# Fitting a minibinder to the helical face of heme oxygenase

The surface this binder covers, on a heme oxygenase from Flavobacteriaceae, is built mostly from helices and mixes hydrophobic side chains with charged ones. The binder is a 66-residue miniprotein with three helices. All structures and effects on binding described here are a computational model's plausible guesses, and none has been measured.

Target sequence: MLNSLRDSTKKLHEELEKENLAGQIISHEISLDDYKLLLLQNYIAYKITEAEISKFIPSYQSDKTDKLAKDLAALGVDNSISKEFEEKFRLNSYEEALGAAYVVLGSALGGVYISKELPNCPALNGVPQPHFFNGDRDGVKSWNKFVKELKAEDFTETQINEASKKAMDTFEFFGLVFKETSLIPNCKIS

Starting binder: MRKLTEEERKEGYKKLEKRMRELVRELVGVEDGEFTEEDVENDVKDFILLFAEYFMNIYLHQVLSE

Here is the predicted structure of the unmutated complex.
């Protein structure tokens, strides 16, 4: 399962990260406007994917959406545009939800690194303590639990292919969100 | 961003792996008994394997500049 999820999504993940503003946090170059846009992009993507995963994985924690909503509210960023993306992503099975969960939970380790670099961004001086990029251990625990559970279960080839296809679709959905929100006039974000 | 040489990439991965190990160990609190040193090493492997090469290049440039 895990090897197929990683191998099938590697290229799409590489393409997505070229459009991901979080790279500018690592280089300490991010502007406040781009930070606001990054948070909005992540809010749209996680809100819709977490809502769908929760339909098929009852134990799934939907905490990324709430954290991002708080950070956007603190910065005065309207999040209502998320409604325009609600029909652009769907899950139809447990196996599809595993594929989407791989993408969503797999961000935890990078999130730790990003959270440690955020204080070094001079344009973000005076931004309230973030809820989303806070480097908490719960994200790492959720990823470790997910990995252990996938390794303990036997999956058929059909189940593995279904999960891997939806993991690819999930990365493509994130790419759609990033691309389409980058076309929004700055007046709607600031 | 310039392309890193093979030697720079090797050194950068070594520094990045060490830095990520320190961050994960601090975060999970191995002394609590909830996480093991094996769990820490698995998280470091997952970080190196799962991250896009684009972001990895940014990380490598950063750690090499230190």
């Amino acid at each position: 399962m895990l090897n197929s999820l990683r191998d099938s999504t590697k290229k799409l993940h590489e393409e997505l990260e070229k459009e991901n503003l979080a790279g500018q946090i690592i280089s300490h170059e991010i502007s406040l406007d781009d930070y606001k846009l990054l948070l909005l992009q992540n809010y749209i993507a996680y809100k819709i994917t977490e809502a769908e995963i929760s339909k098929f994985i009852p134990s799934y924690q939907s905490d990324k959406t709430d954290k991002l909503a708080k950070d956007l509210a603190a910065l005065g960023v309207d999040n209502s545009i998320s409604k325009e993306f609600e029909e652009k992503f769907r899950l139809n099975s447990y196996e599809e939800a595993l594929g989407a969960a791989y993408v969503v939970l797999g961000s935890a380790l990078g999130g730790v690194y990003i959270s440690k670099e955020l204080p070094n961004c001079p344009a973000l001086n005076g931004v309230p303590q973030p809820h989303f990029f806070n480097g908490d251990r719960d994200g790492v625990k959720s990823w470790n639990k997910f990995v252990k559970e996938l390794k303990a279960e036997d999956f058929t080839e059909t189940q593995i292919n279904e999960a891997s296809k939806k993991a690819m679709d999930t990365f493509e959905f994130f790419g759609l969100v990033f691309k389409e929100t980058s076309l929004i006039p700055n007046c709607k974000i600031s | 961003m310039r392309k890193l040489t093979e030697e720079e990439r090797k050194e950068g991965y070594k520094k990045l792996e060490k830095r990520m190990r320190e961050l994960v160990r601090e975060l999970v609190g191995v002394e609590d008994g909830e996480f093991t040193e094996e769990d820490v090493e698995n998280d470091v492997k997952d970080f190196i394997l799962l991250f896009a090469e684009y972001f990895m290049n940014i990380y490598l440039h950063q750690v090499l500049s230190e």

Every edit is made in the binder. Each mutant is compared with the template, the best design so far, which at first is the starting binder.

## The second helix and its neighbours

How do Asp46Tyr, Glu53His, Tyr54Glu and Gln62Arg together affect the favourability of binding? It is predicted to fall sharply. In the template, Asp46 hydrogen-bonds to target Trp143 and Tyr54 rests against target Glu17 and Lys18, while the other two positions only graze the surface. The mutant cannot be placed reliably on the target, and no single edit can take the blame.

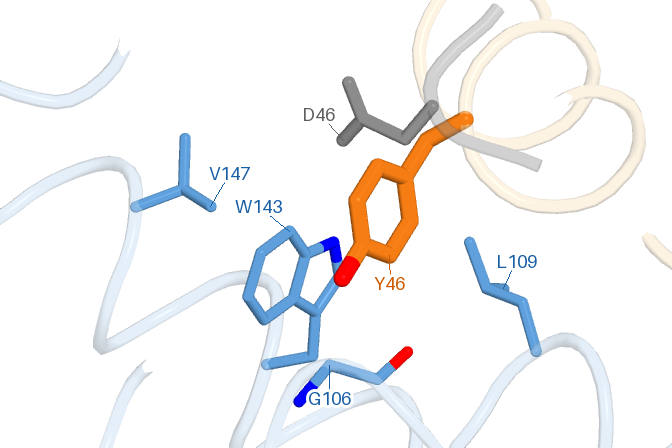
Asp46Tyr, laid onto the template's pose, with the old side chain gray, the new one orange, and target Gly106, Leu109, Trp143 and Val147 blue. In every panel, a dashed line is a polar contact in that particular model; the text goes by what most predictions agree on, which may be fewer bonds.

Is Phe47Leu harmful or helpful? Harmful, the prediction suggests. The template's ring lies against target Leu109 and Tyr113. The mutant's placement is uncertain, but leucine, though still hydrophobic, may cover this patch less fully.

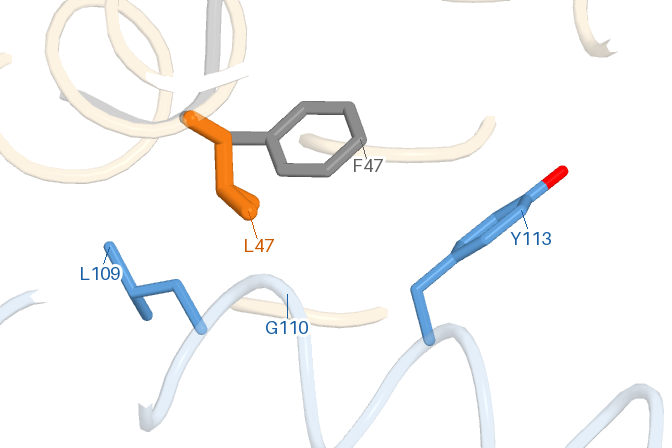
Phe47Leu beside target Leu109, Gly110 and Tyr113.

Say we make Phe47Ala instead: gain, loss or no real change? A large predicted loss, again without a dependable pose. A methyl group is unlikely to span target Leu109 and Tyr113, and the decline from phenylalanine through leucine to alanine suggests that nonpolar bulk matters here.

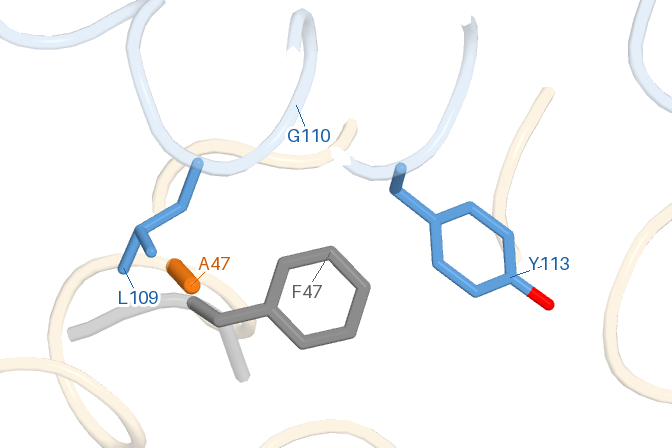
Phe47Ala beside target Leu109, Gly110 and Tyr113.

Is combining Leu23Phe, Asp39Thr, Phe47Tyr and Glu53His likely to hurt the interaction? Yes, it is expected to hurt badly. Threonine lacks the charge that pairs binder Asp39 with target Lys148, while positions 23 and 47, both against target Tyr113, grow larger. Lost attraction or crowding could be responsible, but no trustworthy pose emerges and the edits cannot be separated.

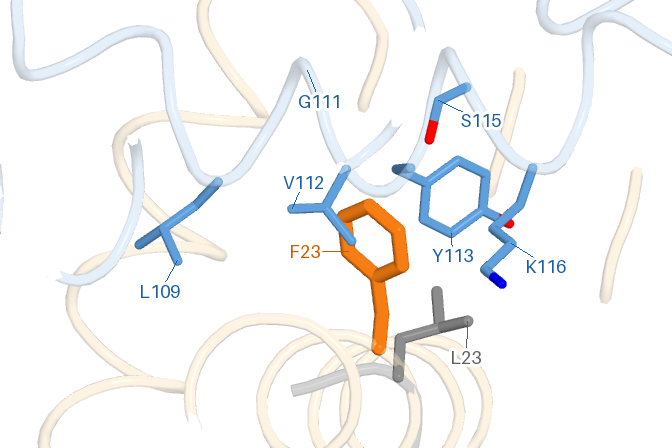
Leu23Phe, laid onto the template's pose, with target Leu109, Gly111, Val112, Tyr113, Ser115 and Lys116.

Does the Asp39Trp mutant gain or lose affinity? It loses predicted affinity, and its position on the target is unclear. A bulky neutral ring cannot replace the salt bridge to target Lys148, which plausibly accounts for the drop. The starting binder remains the template.

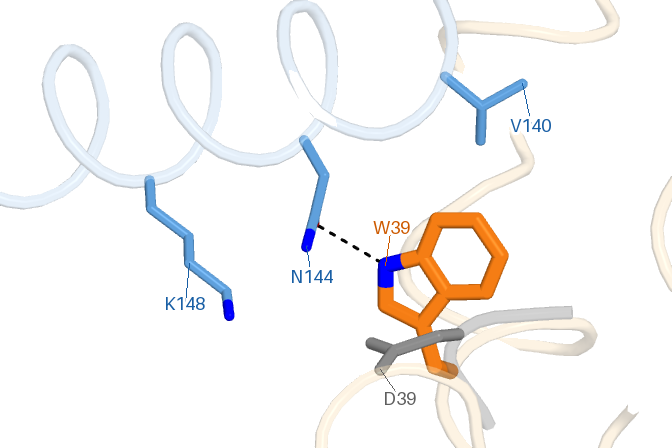
Asp39Trp with target Val140, Asn144 and Lys148.

Does Leu49Glu sacrifice binding strength? No, predicted strength improves greatly. Leucine only brushes target Arg6, whereas glutamate forms a salt bridge with it. Giving that positive charge a partner appears to outweigh the contacts lost elsewhere, with target Asp136 and Glu17. This mutant becomes the template.

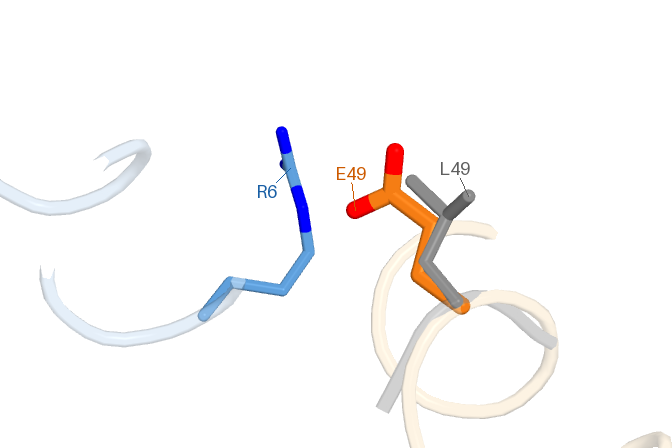
Leu49Glu beside target Arg6.

What does Asp46His do to the favourability of binding? It goes down in the prediction. Histidine lies against target Tyr102 and Trp143 but lacks aspartate's hydrogen bond to the tryptophan. The salt bridge from binder Glu26 to target Lys116 also disappears. The added packing seems a poor trade for these polar links, and Asp46 stays.

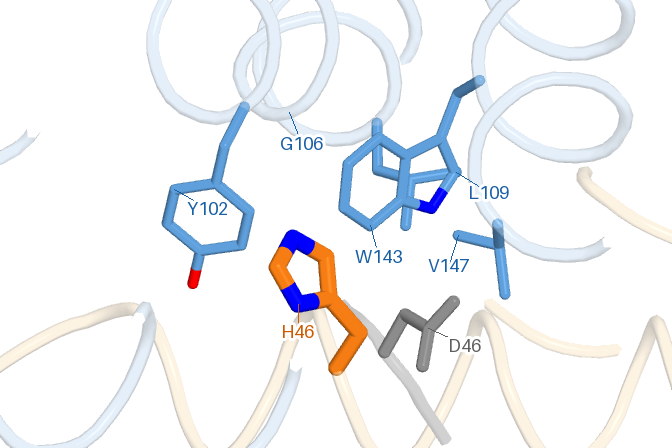
Asp46His among target Tyr102, Gly106, Leu109, Trp143 and Val147.

## The loops and the third helix

Is the set Phe35Leu, Phe51Leu, Phe55Ile and Gln62Phe harmful or helpful? Harmful, as modelled. In the template, Phe35 meets target Arg137, Val140 and Lys141; Phe51 meets target His13, Leu109 and Gly110; and Phe55 meets target Ile26 and Tyr113. Their smaller replacements hardly reach the target, while the new Phe62 settles against target Ser27. The lost aromatic coverage probably matters, though each ring's share is unknown.

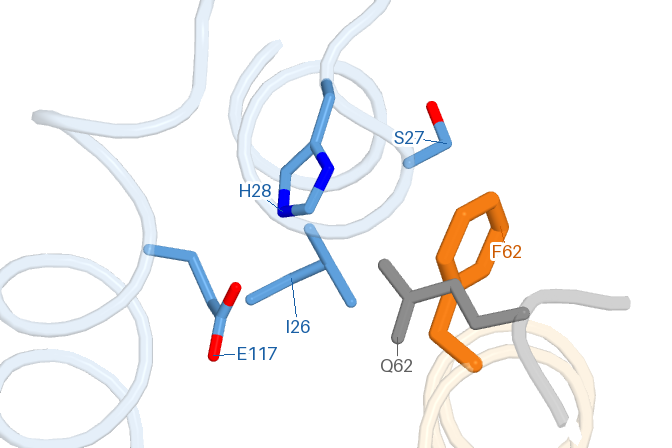
Gln62Phe with target Ile26, Ser27, His28 and Glu117.

Suppose we introduce Leu27Tyr, Phe51Gln, Tyr59Met and Gln62Tyr: gain, loss or little change? A predicted loss, with the binder sitting differently. Tyr27 hydrogen-bonds to target Asn144, and Gln51 to the backbone of target Gly106. Position 59 moves from target Tyr113 to Leu109, and binder Tyr62 takes up the contact with Tyr113. New hydrogen bonds need not improve a rearranged interface, and the template is retained.

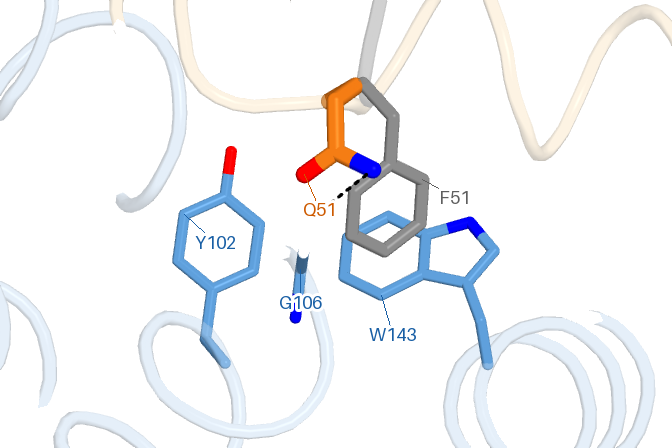
Phe51Gln, with the old binder laid onto the new pose, near target Tyr102, Gly106 and Trp143.

Is Tyr54Phe likely to hurt the interaction? No, it is predicted to stay about the same. Removing the hydroxyl costs hydrogen bonds to the backbone of target Asn20 and Gly23, but the ring still leans on target Glu17. Binder Tyr59 picks up a hydrogen bond to that same glycine, perhaps compensating. The template keeps Tyr54.

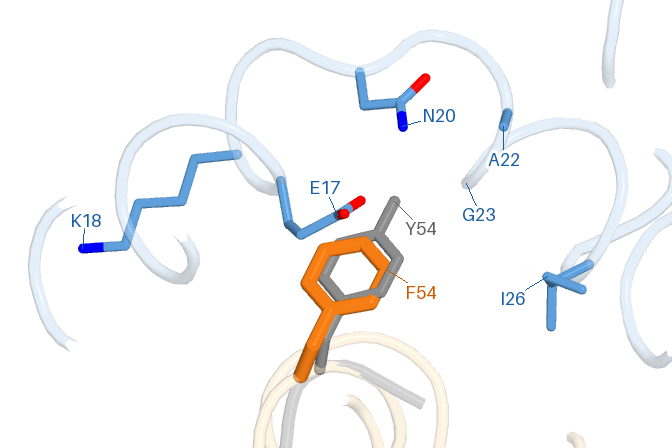
Tyr54Phe with target Glu17, Lys18, Asn20, Ala22, Gly23 and Ile26.

## The first helix and the end of the second

Does Leu27Ala gain or lose affinity? It gains, by the prediction. Leucine touches target Val112, Gly135 and Arg137. Alanine sits against target Arg137 and Val140, and a backbone hydrogen bond to the arginine passes from binder Val28 to position 27. A small side chain may let this helix end nestle closer. The edit joins Leu49Glu in the template.

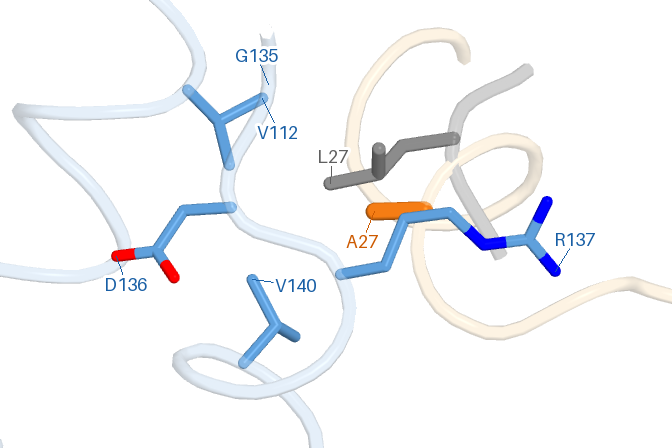
Leu27Ala with target Val112, Gly135, Asp136, Arg137 and Val140.

Does Leu50Met sacrifice binding strength? Yes, computed strength falls. Methionine preserves the backbone hydrogen bond to target His13 and the packing against target Tyr102 and Gly106, and also reaches Trp143. Nearby, however, binder Ala52 loses its hold on target Glu14 and Glu17, and binder Tyr54 leaves target Lys18. The cost may lie with these neighbours, and the mutant is set aside.

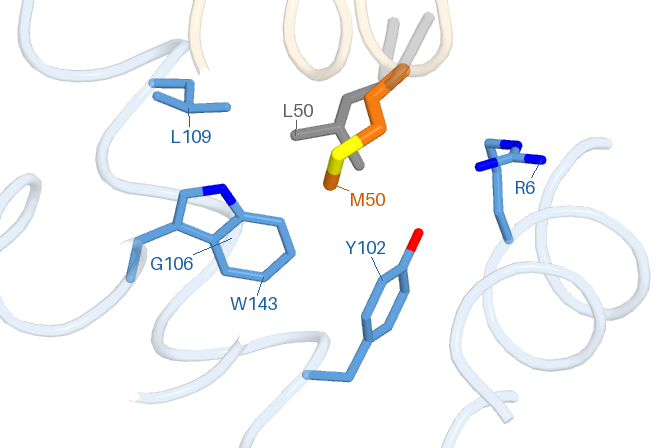
Leu50Met among target Arg6, Tyr102, Gly106, Leu109 and Trp143.

How does the favourability of binding respond to Arg19Glu, Leu23Ala, Glu34Val and Val63Tyr? It is predicted to drop steeply, leaving no reliable pose. The edits remove the salt-bridge partners of target Glu117 and Lys145, and trim a leucine that lies against target Val112, Tyr113 and Lys116. Binder Glu19 might also repel target Glu117, while Val63 had little contact to lose. Any of the four could contribute.

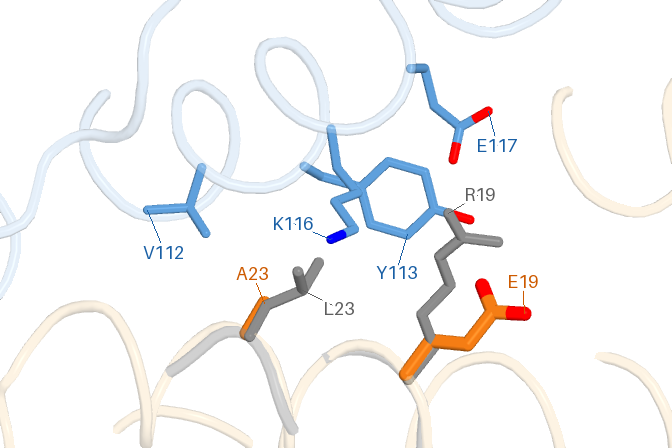
Leu23Ala and Arg19Glu, laid onto the template's pose, with target Val112, Tyr113, Lys116 and Glu117.

Is Arg19Lys harmful or helpful? Helpful, according to the prediction, and it enters the template. Like arginine, lysine lies along target Tyr113 and pairs with target Glu117. Elsewhere binder Gln62 gains contact with that glutamate and binder Leu50 loses some packing, so the contacts do not clearly explain the improvement.

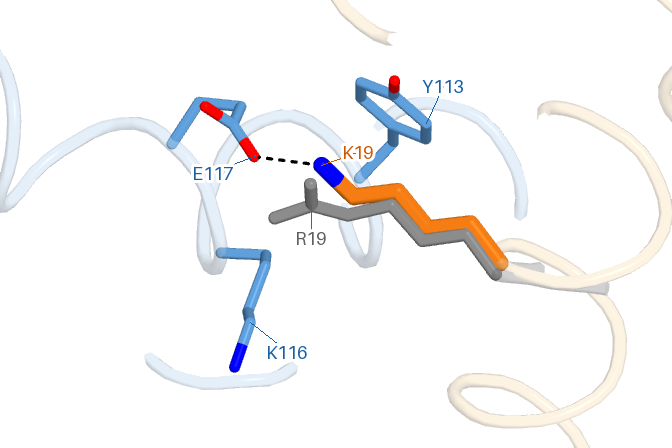
Arg19Lys beside target Tyr113, Lys116 and Glu117.

Say we build in Met20Leu, Val24Phe, Leu50Met and Ala52Gly: gain, loss or no real change? A predicted gain, and all four are kept. Phe24 presses against target Leu109 and Val112, where valine scarcely reached the surface, and position 20 shifts from target Leu109 to Tyr113. Met50 meets target His13, Gly106 and Trp143. Gly52 retains the backbone hydrogen bond to target Glu17, and binder Glu53 adds one to target Glu14. Glycine's flexibility may accommodate the methionine that fared worse alone, but no edit can be credited individually.

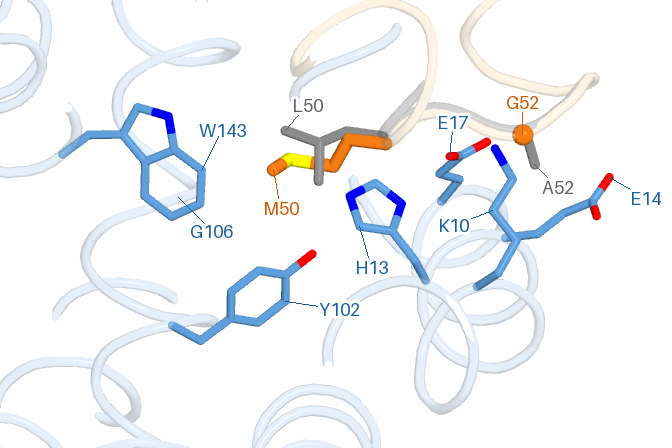
Leu50Met and Ala52Gly with target Lys10, His13, Glu14, Glu17, Tyr102, Gly106 and Trp143.

## The whole interface

This last mutant is the best overall, with a confidently modelled interface and far better predicted binding than the start. It carries Arg19Lys, Met20Leu, Val24Phe, Leu27Ala, Leu49Glu, Leu50Met and Ala52Gly.

Final binder: MRKLTEEERKEGYKKLEKKLRELFREAVGVEDGEFTEEDVENDVKDFIEMFGEYFMNIYLHQVLSE

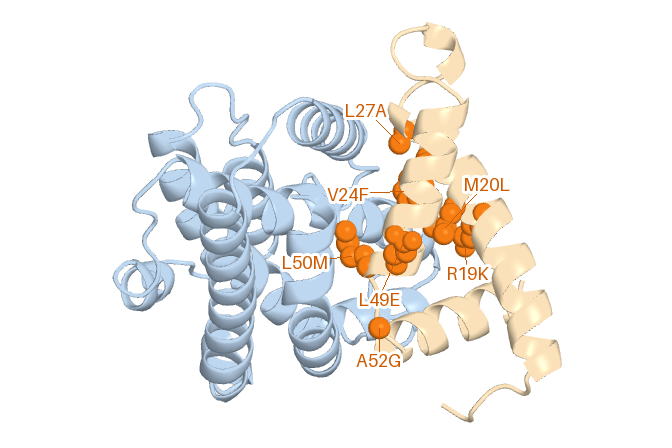
The final complex, with the target pale blue, the binder pale orange and the side chains that differ from the start as orange spheres.

What does this target want from a binder? The predictions favour hydrophobic cover over target Leu109, Val112 and Tyr113, supplied by binder Phe47 along with Leu20, Leu23 and Phe24. Around that patch they favour matched polar partners: binder Glu49 for target Arg6, Asp39 for target Lys148, Lys19 for target Glu117, and Asp46 for target Trp143.

They also favour a small residue at binder position 27 and, judged as a group, aromatic rings at 35, 51 and 55. Position 54 accepts tyrosine or phenylalanine, while Met50 is favoured only alongside its companion edits. The changes to avoid are shrinking Phe47, removing or reversing paired charges, and trading the aspartates at 39 and 46 for rings.